Edits to a nanobody designed against ribosomal protein eL22

A glutamate on a helix of eL22, a protein of the eukaryotic large ribosomal subunit, was the most distinctive residue of the site. It lay between two aspartates, on a surface that also offered a group of phenylalanines. All structures and binding outcomes described here were computed by a structure prediction model, and none was measured experimentally.

Target sequence: MTATTKQVQRKKPTKSSAKKKQQLRFTIGCAAKVIDEDIVDFPSFEKYLKERIKVHNKLNNLGRDVRVEQDKNSITVTSNIPFSKRYLKYLTKKFLKRNKLRDFLRVVAKSKDAYELRFYNFETEETDNEEED

Starting nanobody: QVKLEESGGGLVQAGRSLRLSCAASEHISSFSSLGWFRQAPGKERESVAVIDILRQKISYADSVKGRFTISRDNAKKTLYLQMNSLKPEDTAVYYCAAEDRMYPGVWSWGQGTQVTVSS

Residues are numbered sequentially along each chain, without an antibody numbering scheme. In the starting model, that glutamate, target E37, formed a salt bridge with binder R72, accepted a hydrogen bond from binder Q56 and lay against binder I53. The binder's CDR2 loop also met target F104, F119 and F122, while CDR1 reached target D38 and CDR3 met target N99, K100 and L101. Each mutant was made from, and compared with, the best design so far, called the parent sequence.

Due to I53L, L54K and Q56H in CDR2 and E99D in CDR3, the predicted interaction was severely undermined. In the parent, L54 had rested on target F104, I53 and Q56 had engaged target E37, and E99 had made no lasting contact. The mutant could not be placed reliably. A charged lysine may have suited the phenylalanine poorly, but its effect was not isolated.

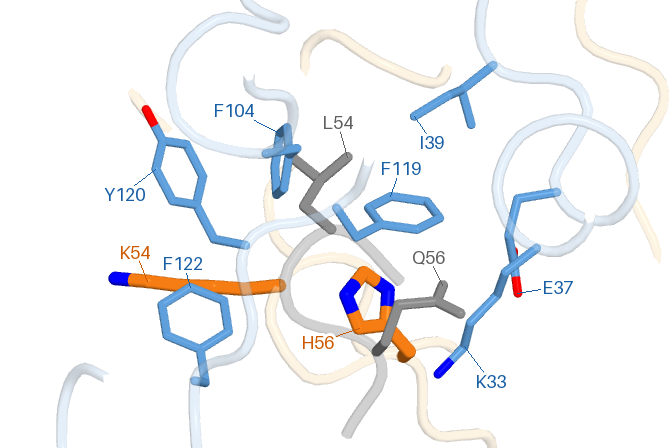
Q56H and L54K near target E37, F104 and F119, with old side chains in gray, new ones in orange and target residues in blue. Throughout, dashed lines are the polar contacts of just the one model drawn; the text goes by what most predictions agree on, which may be fewer bonds.

With the CDR1 edits I28T and S29L, predicted binding went up. Both original residues had only grazed the target. T28 now hydrogen bonded to the backbone of target E37 and D38, and L29 lay against target I39, V40 and D41. Binder R101 also gained a hydrogen bond to the backbone of target I39. The new hydroxyl and the larger nonpolar side chain could each have helped, and both edits entered the parent sequence.

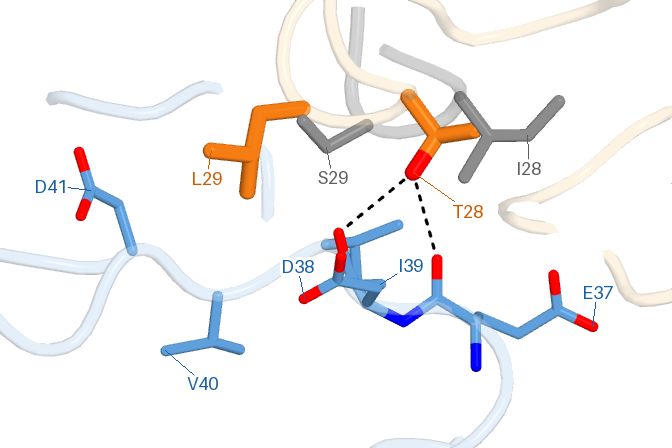
S29L and I28T beside the target stretch from E37 to D41.

With L29R and L54I in place, modelled binding fell steeply. The leucines had covered target I39 to D41 and target F104, respectively, and no dependable arrangement emerged without them. Either a charge beside nonpolar residues or a differently branched side chain against the ring could have been responsible.

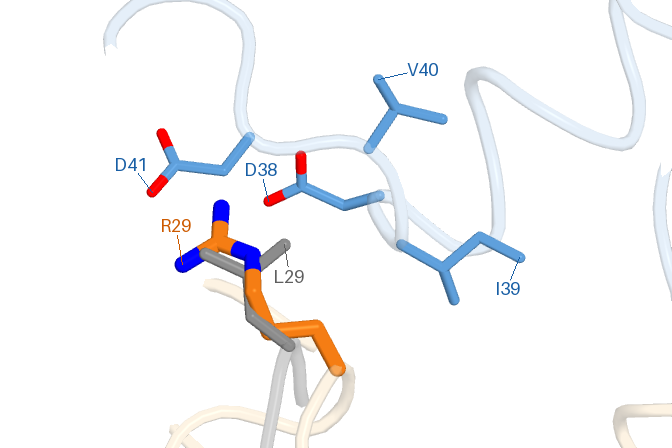
L29R beside target D38, I39, V40 and D41.

The mutant carrying T28K, I53P, R55W and M102E had a far looser predicted grip than the parent. The replaced residues had touched target E37, D38, K100, F104 and F122, and the new complex was too uncertain to interpret. Loss of the threonine hydroxyl and a proline constraining CDR2 were among several possible causes.

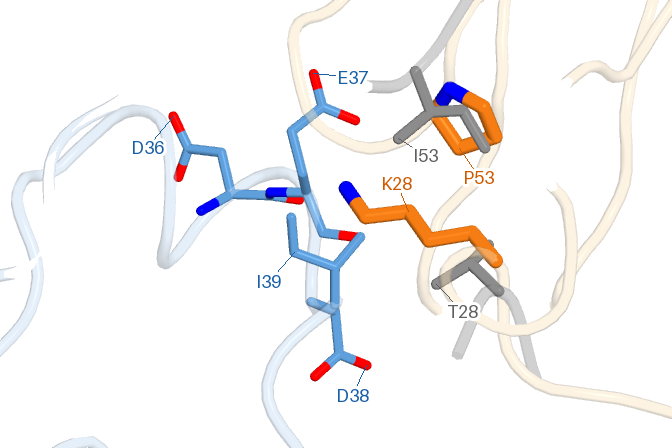
T28K and I53P overlaid on the parent's pose, near target D36 to I39.

Adding T28S, L29I, L54V and Q56T was predicted to make binding much weaker. Although each edit was chemically mild, the model found no convincing placement. Binder Q56 had spanned target E37 and F119, and shorter side chains at positions 54 and 56 may have failed to reach their partners.

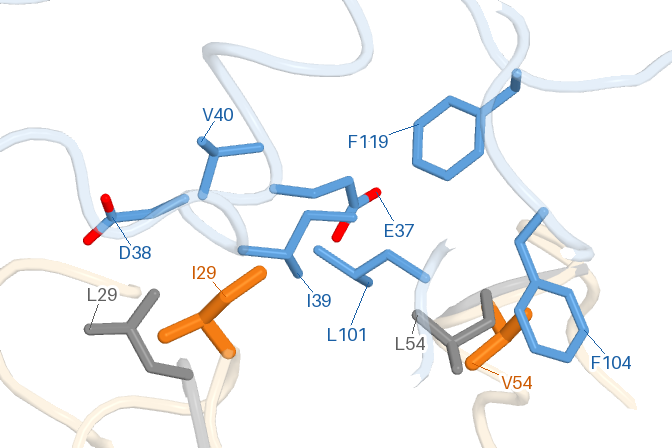
L29I and L54V overlaid on the parent's pose, near target I39, V40 and F104.

Due to T28M, L29H, I53T and L54V, the computed interaction was greatly weakened. These edits removed the hydroxyl that had bonded to the target backbone, made positions 29 and 53 more polar, and shortened the side chain facing target F104. With no trustworthy structure for the mutant, the contacts offered no further explanation.

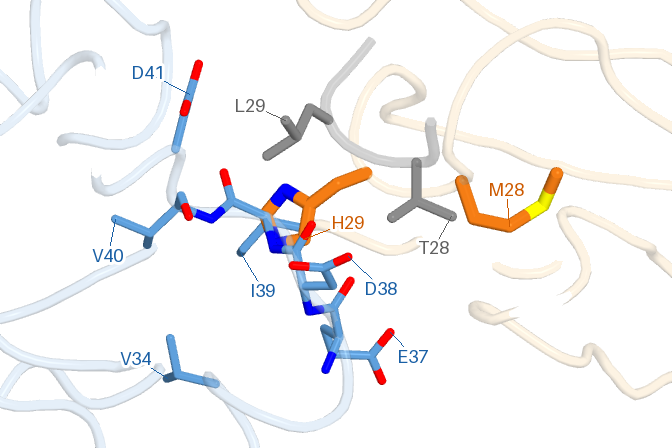
L29H and T28M superimposed on the parent's pose, beside target E37 to D41.

With R55D alone, predicted binding went down sharply, and the binder's position became uncertain. This CDR2 arginine had lain against target F104 and F122. Arginine's long chain and flat, positive end group suit aromatic rings, whereas a short, negative aspartate probably offered them little.

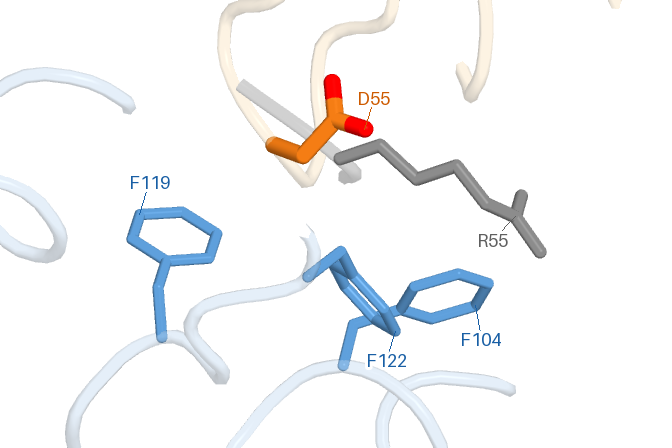
R55D overlaid on the parent's pose, near target F104, F119 and F122.

With I53T, R55N, R101K and M102L in place, expected binding fell far below that of the parent, and no reliable complex was obtained. Besides altering the CDR2 residues facing target E37, F104 and F122, the edits reached into CDR3. There R101 had hydrogen bonded to the backbone of target I39 and N99, and M102 had touched target K100. Lysine may have bridged those backbone groups less well, though the loss of R55 might have been enough by itself.

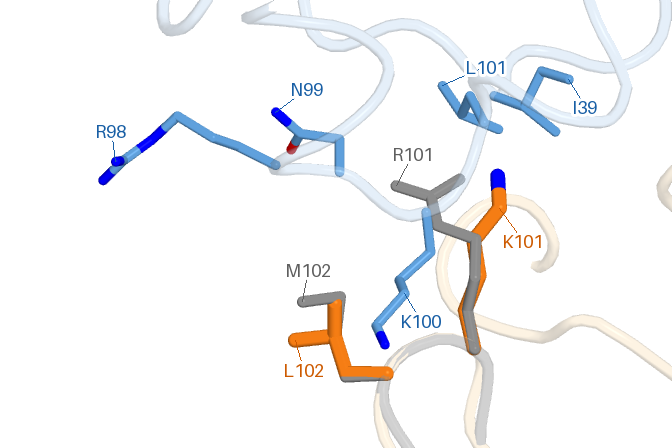
R101K and M102L superimposed on the parent's pose, near target I39, N99, K100 and L101.

The L54M mutant's modelled grip was much looser than before. Methionine kept the contact with target F104 and also reached target I39 and L101, while binder R101 lost its hydrogen bond to the backbone of target I39. The longer side chain may have intruded on CDR3, so that touching more of the target brought no benefit.

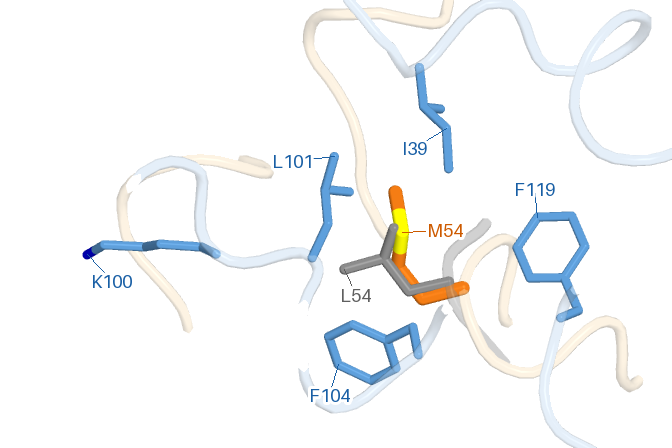
L54M among target I39, L101 and F104.

Introducing R55S was expected to make binding far weaker. Serine only brushed target F104 and no longer reached F122, and binder Q56 stopped lying against target E37. Because an uncharged residue also fared badly here, the earlier loss with aspartate probably reflected the missing arginine side chain and not just the added negative charge.

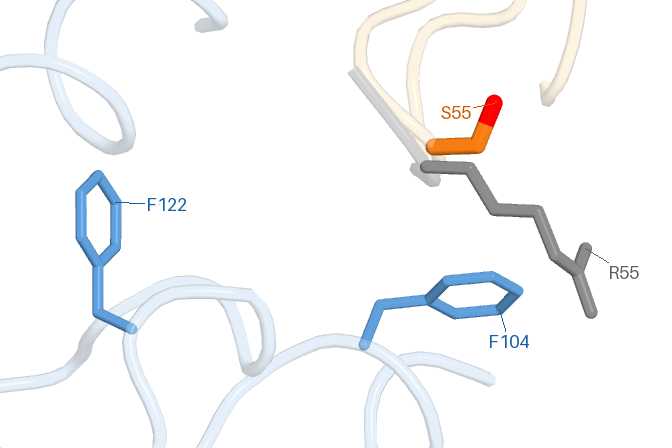
R55S beside target F104 and F122.

Due to I53L and Q56R, the predicted interaction was undermined. R56 replaced the glutamine's hydrogen bond to target E37 with a salt bridge and still met target F119, but it came close to the positive target K33. L53 only skimmed the glutamate against which I53 had rested. Repulsion or the poorer fit may have outweighed the salt bridge and the contacts gained by binder L29, L54 and R72.

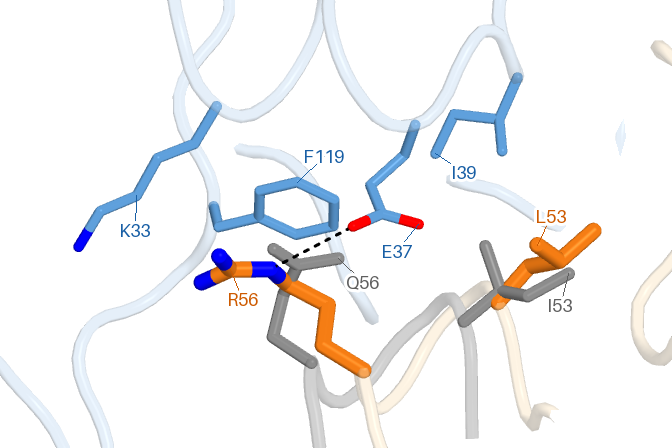
Q56R and I53L near target K33, E37, I39 and F119.

With L29F, computed binding went up. Phenylalanine retained the contacts with target I39, V40 and D41, and its backbone hydrogen bonded to that of target D38. Binder L54, N74 and M102 gained contacts with target I39, D38 and N99, respectively, although T28 lost its bonds to the target backbone and I53 eased away from target E37. The larger ring apparently reseated the loop favorably, and F29 joined the parent sequence.

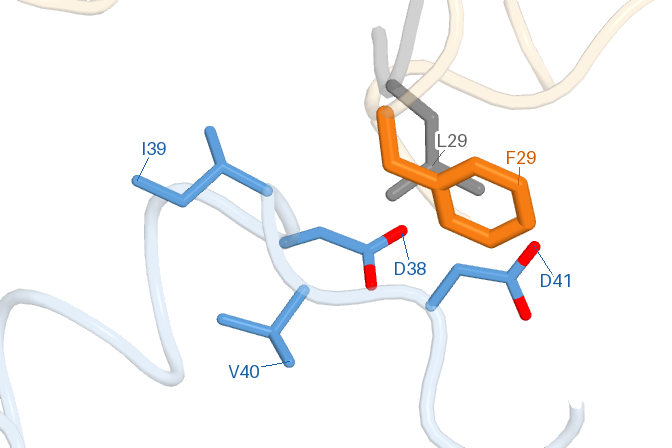
L29F beside target D38, I39, V40 and D41.

With F29R, I53G, R55Y and R101H in place, predicted binding fell heavily. R29 held none of the phenylalanine's contacts, and G53 had only a glancing contact with the target. By contrast, Y55 lay against target F104 and F122, and H101 hydrogen bonded to the target backbone at N99 instead of I39. The loss at position 29 was the most visible change, but no single edit could be blamed.

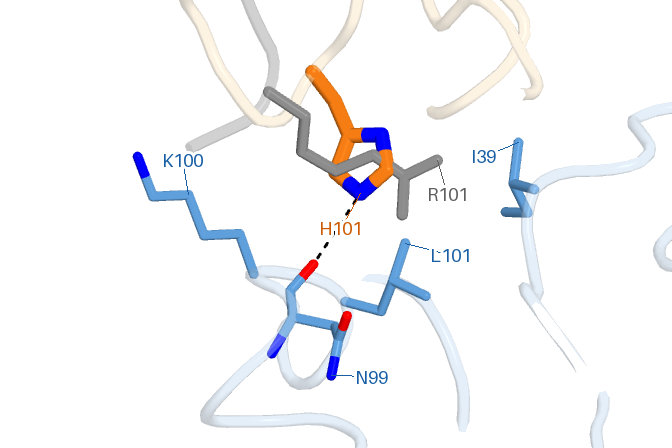
R101H near target I39, N99, K100 and L101.

The mutant combining F29G, S30K and S33A in CDR1 with K57R in CDR2 had a tighter predicted grip than the parent. G29 gave up the contacts with target D38 to D41 and formed a main-chain hydrogen bond with target E37. Binder T28 now hydrogen bonded to that glutamate too, and I53 settled back against it, while L54, N74 and R101 lost contacts with target D38 or I39. K30 and A33 made no persistent contact, and R57 only grazed target F122 and E123. Glycine's flexibility may have let CDR1 close around the glutamate, although the edits were not tested separately. All four were carried forward.

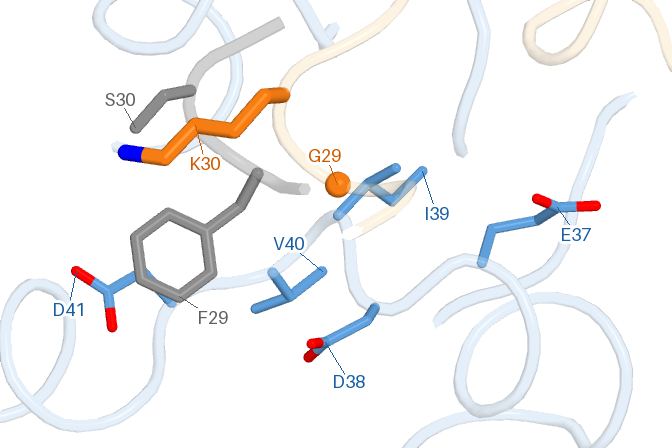
F29G and S30K beside the target stretch from E37 to D41.

Adding H27F and T28I was predicted to make binding weaker. H27 had hydrogen bonded to target D38 and T28 to target E37, but neither replacement stayed in contact, and the main-chain bond from binder G29 disappeared as well. Side chains unable to donate hydrogen bonds were probably a poor match for this acidic stretch, and the edits were not kept.

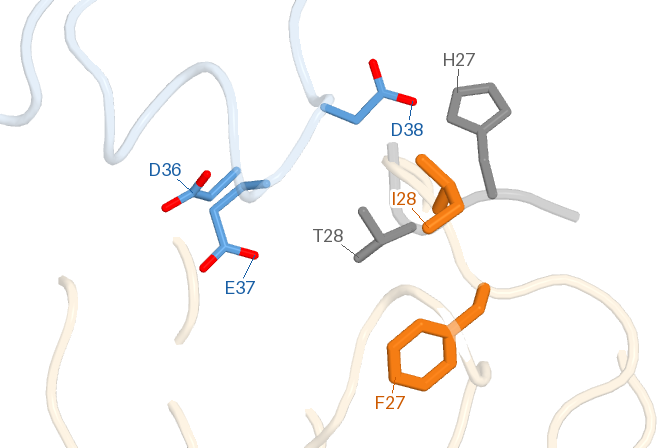
T28I and H27F near target D36, E37 and D38.

The best design overall carried I28T, S29G, S30K, S33A and K57R relative to the start. It was predicted to bind far better than the starting nanobody, with a confidently modelled interface.

Final nanobody: QVKLEESGGGLVQAGRSLRLSCAASEHTGKFSALGWFRQAPGKERESVAVIDILRQRISYADSVKGRFTISRDNAKKTLYLQMNSLKPEDTAVYYCAAEDRMYPGVWSWGQGTQVTVSS

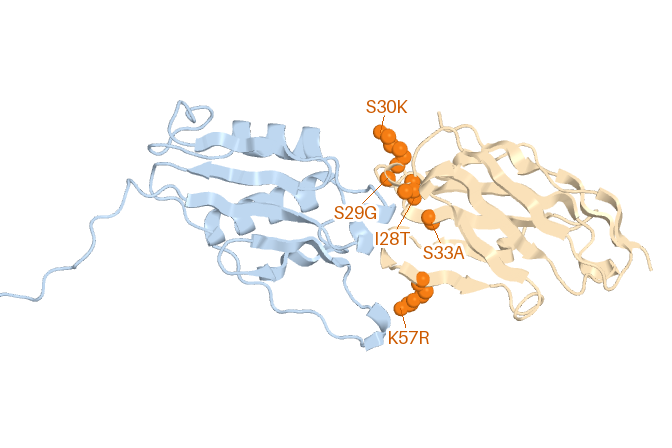
The whole final complex, with the target in pale blue, the binder in pale orange and side chains that differ from the start as orange spheres.

Taken together, the predictions favored a binder that surrounded target E37 and its acidic neighbors with hydrogen bond donors: H27, T28, Q56 and the framework residues N74 and R72, the last supplying a salt bridge. Binder I53 lay alongside the glutamate. Position 29 accommodated either a large nonpolar residue against target I39 to D41 or, with its accompanying edits, a glycine bonding through its backbone. Against the target's phenylalanines, the predictions favored leucine at binder position 54 and arginine at 55, while binder R101 and M102 covered target N99 to L101. The clearest things to avoid, each shown by a single edit, were methionine at 54 and short polar or acidic residues at 55. Evidence against arginine at 29 or 56, nonpolar residues at 27 and 28, and changes at 53 or in CDR3 came only from combined edits and was less certain.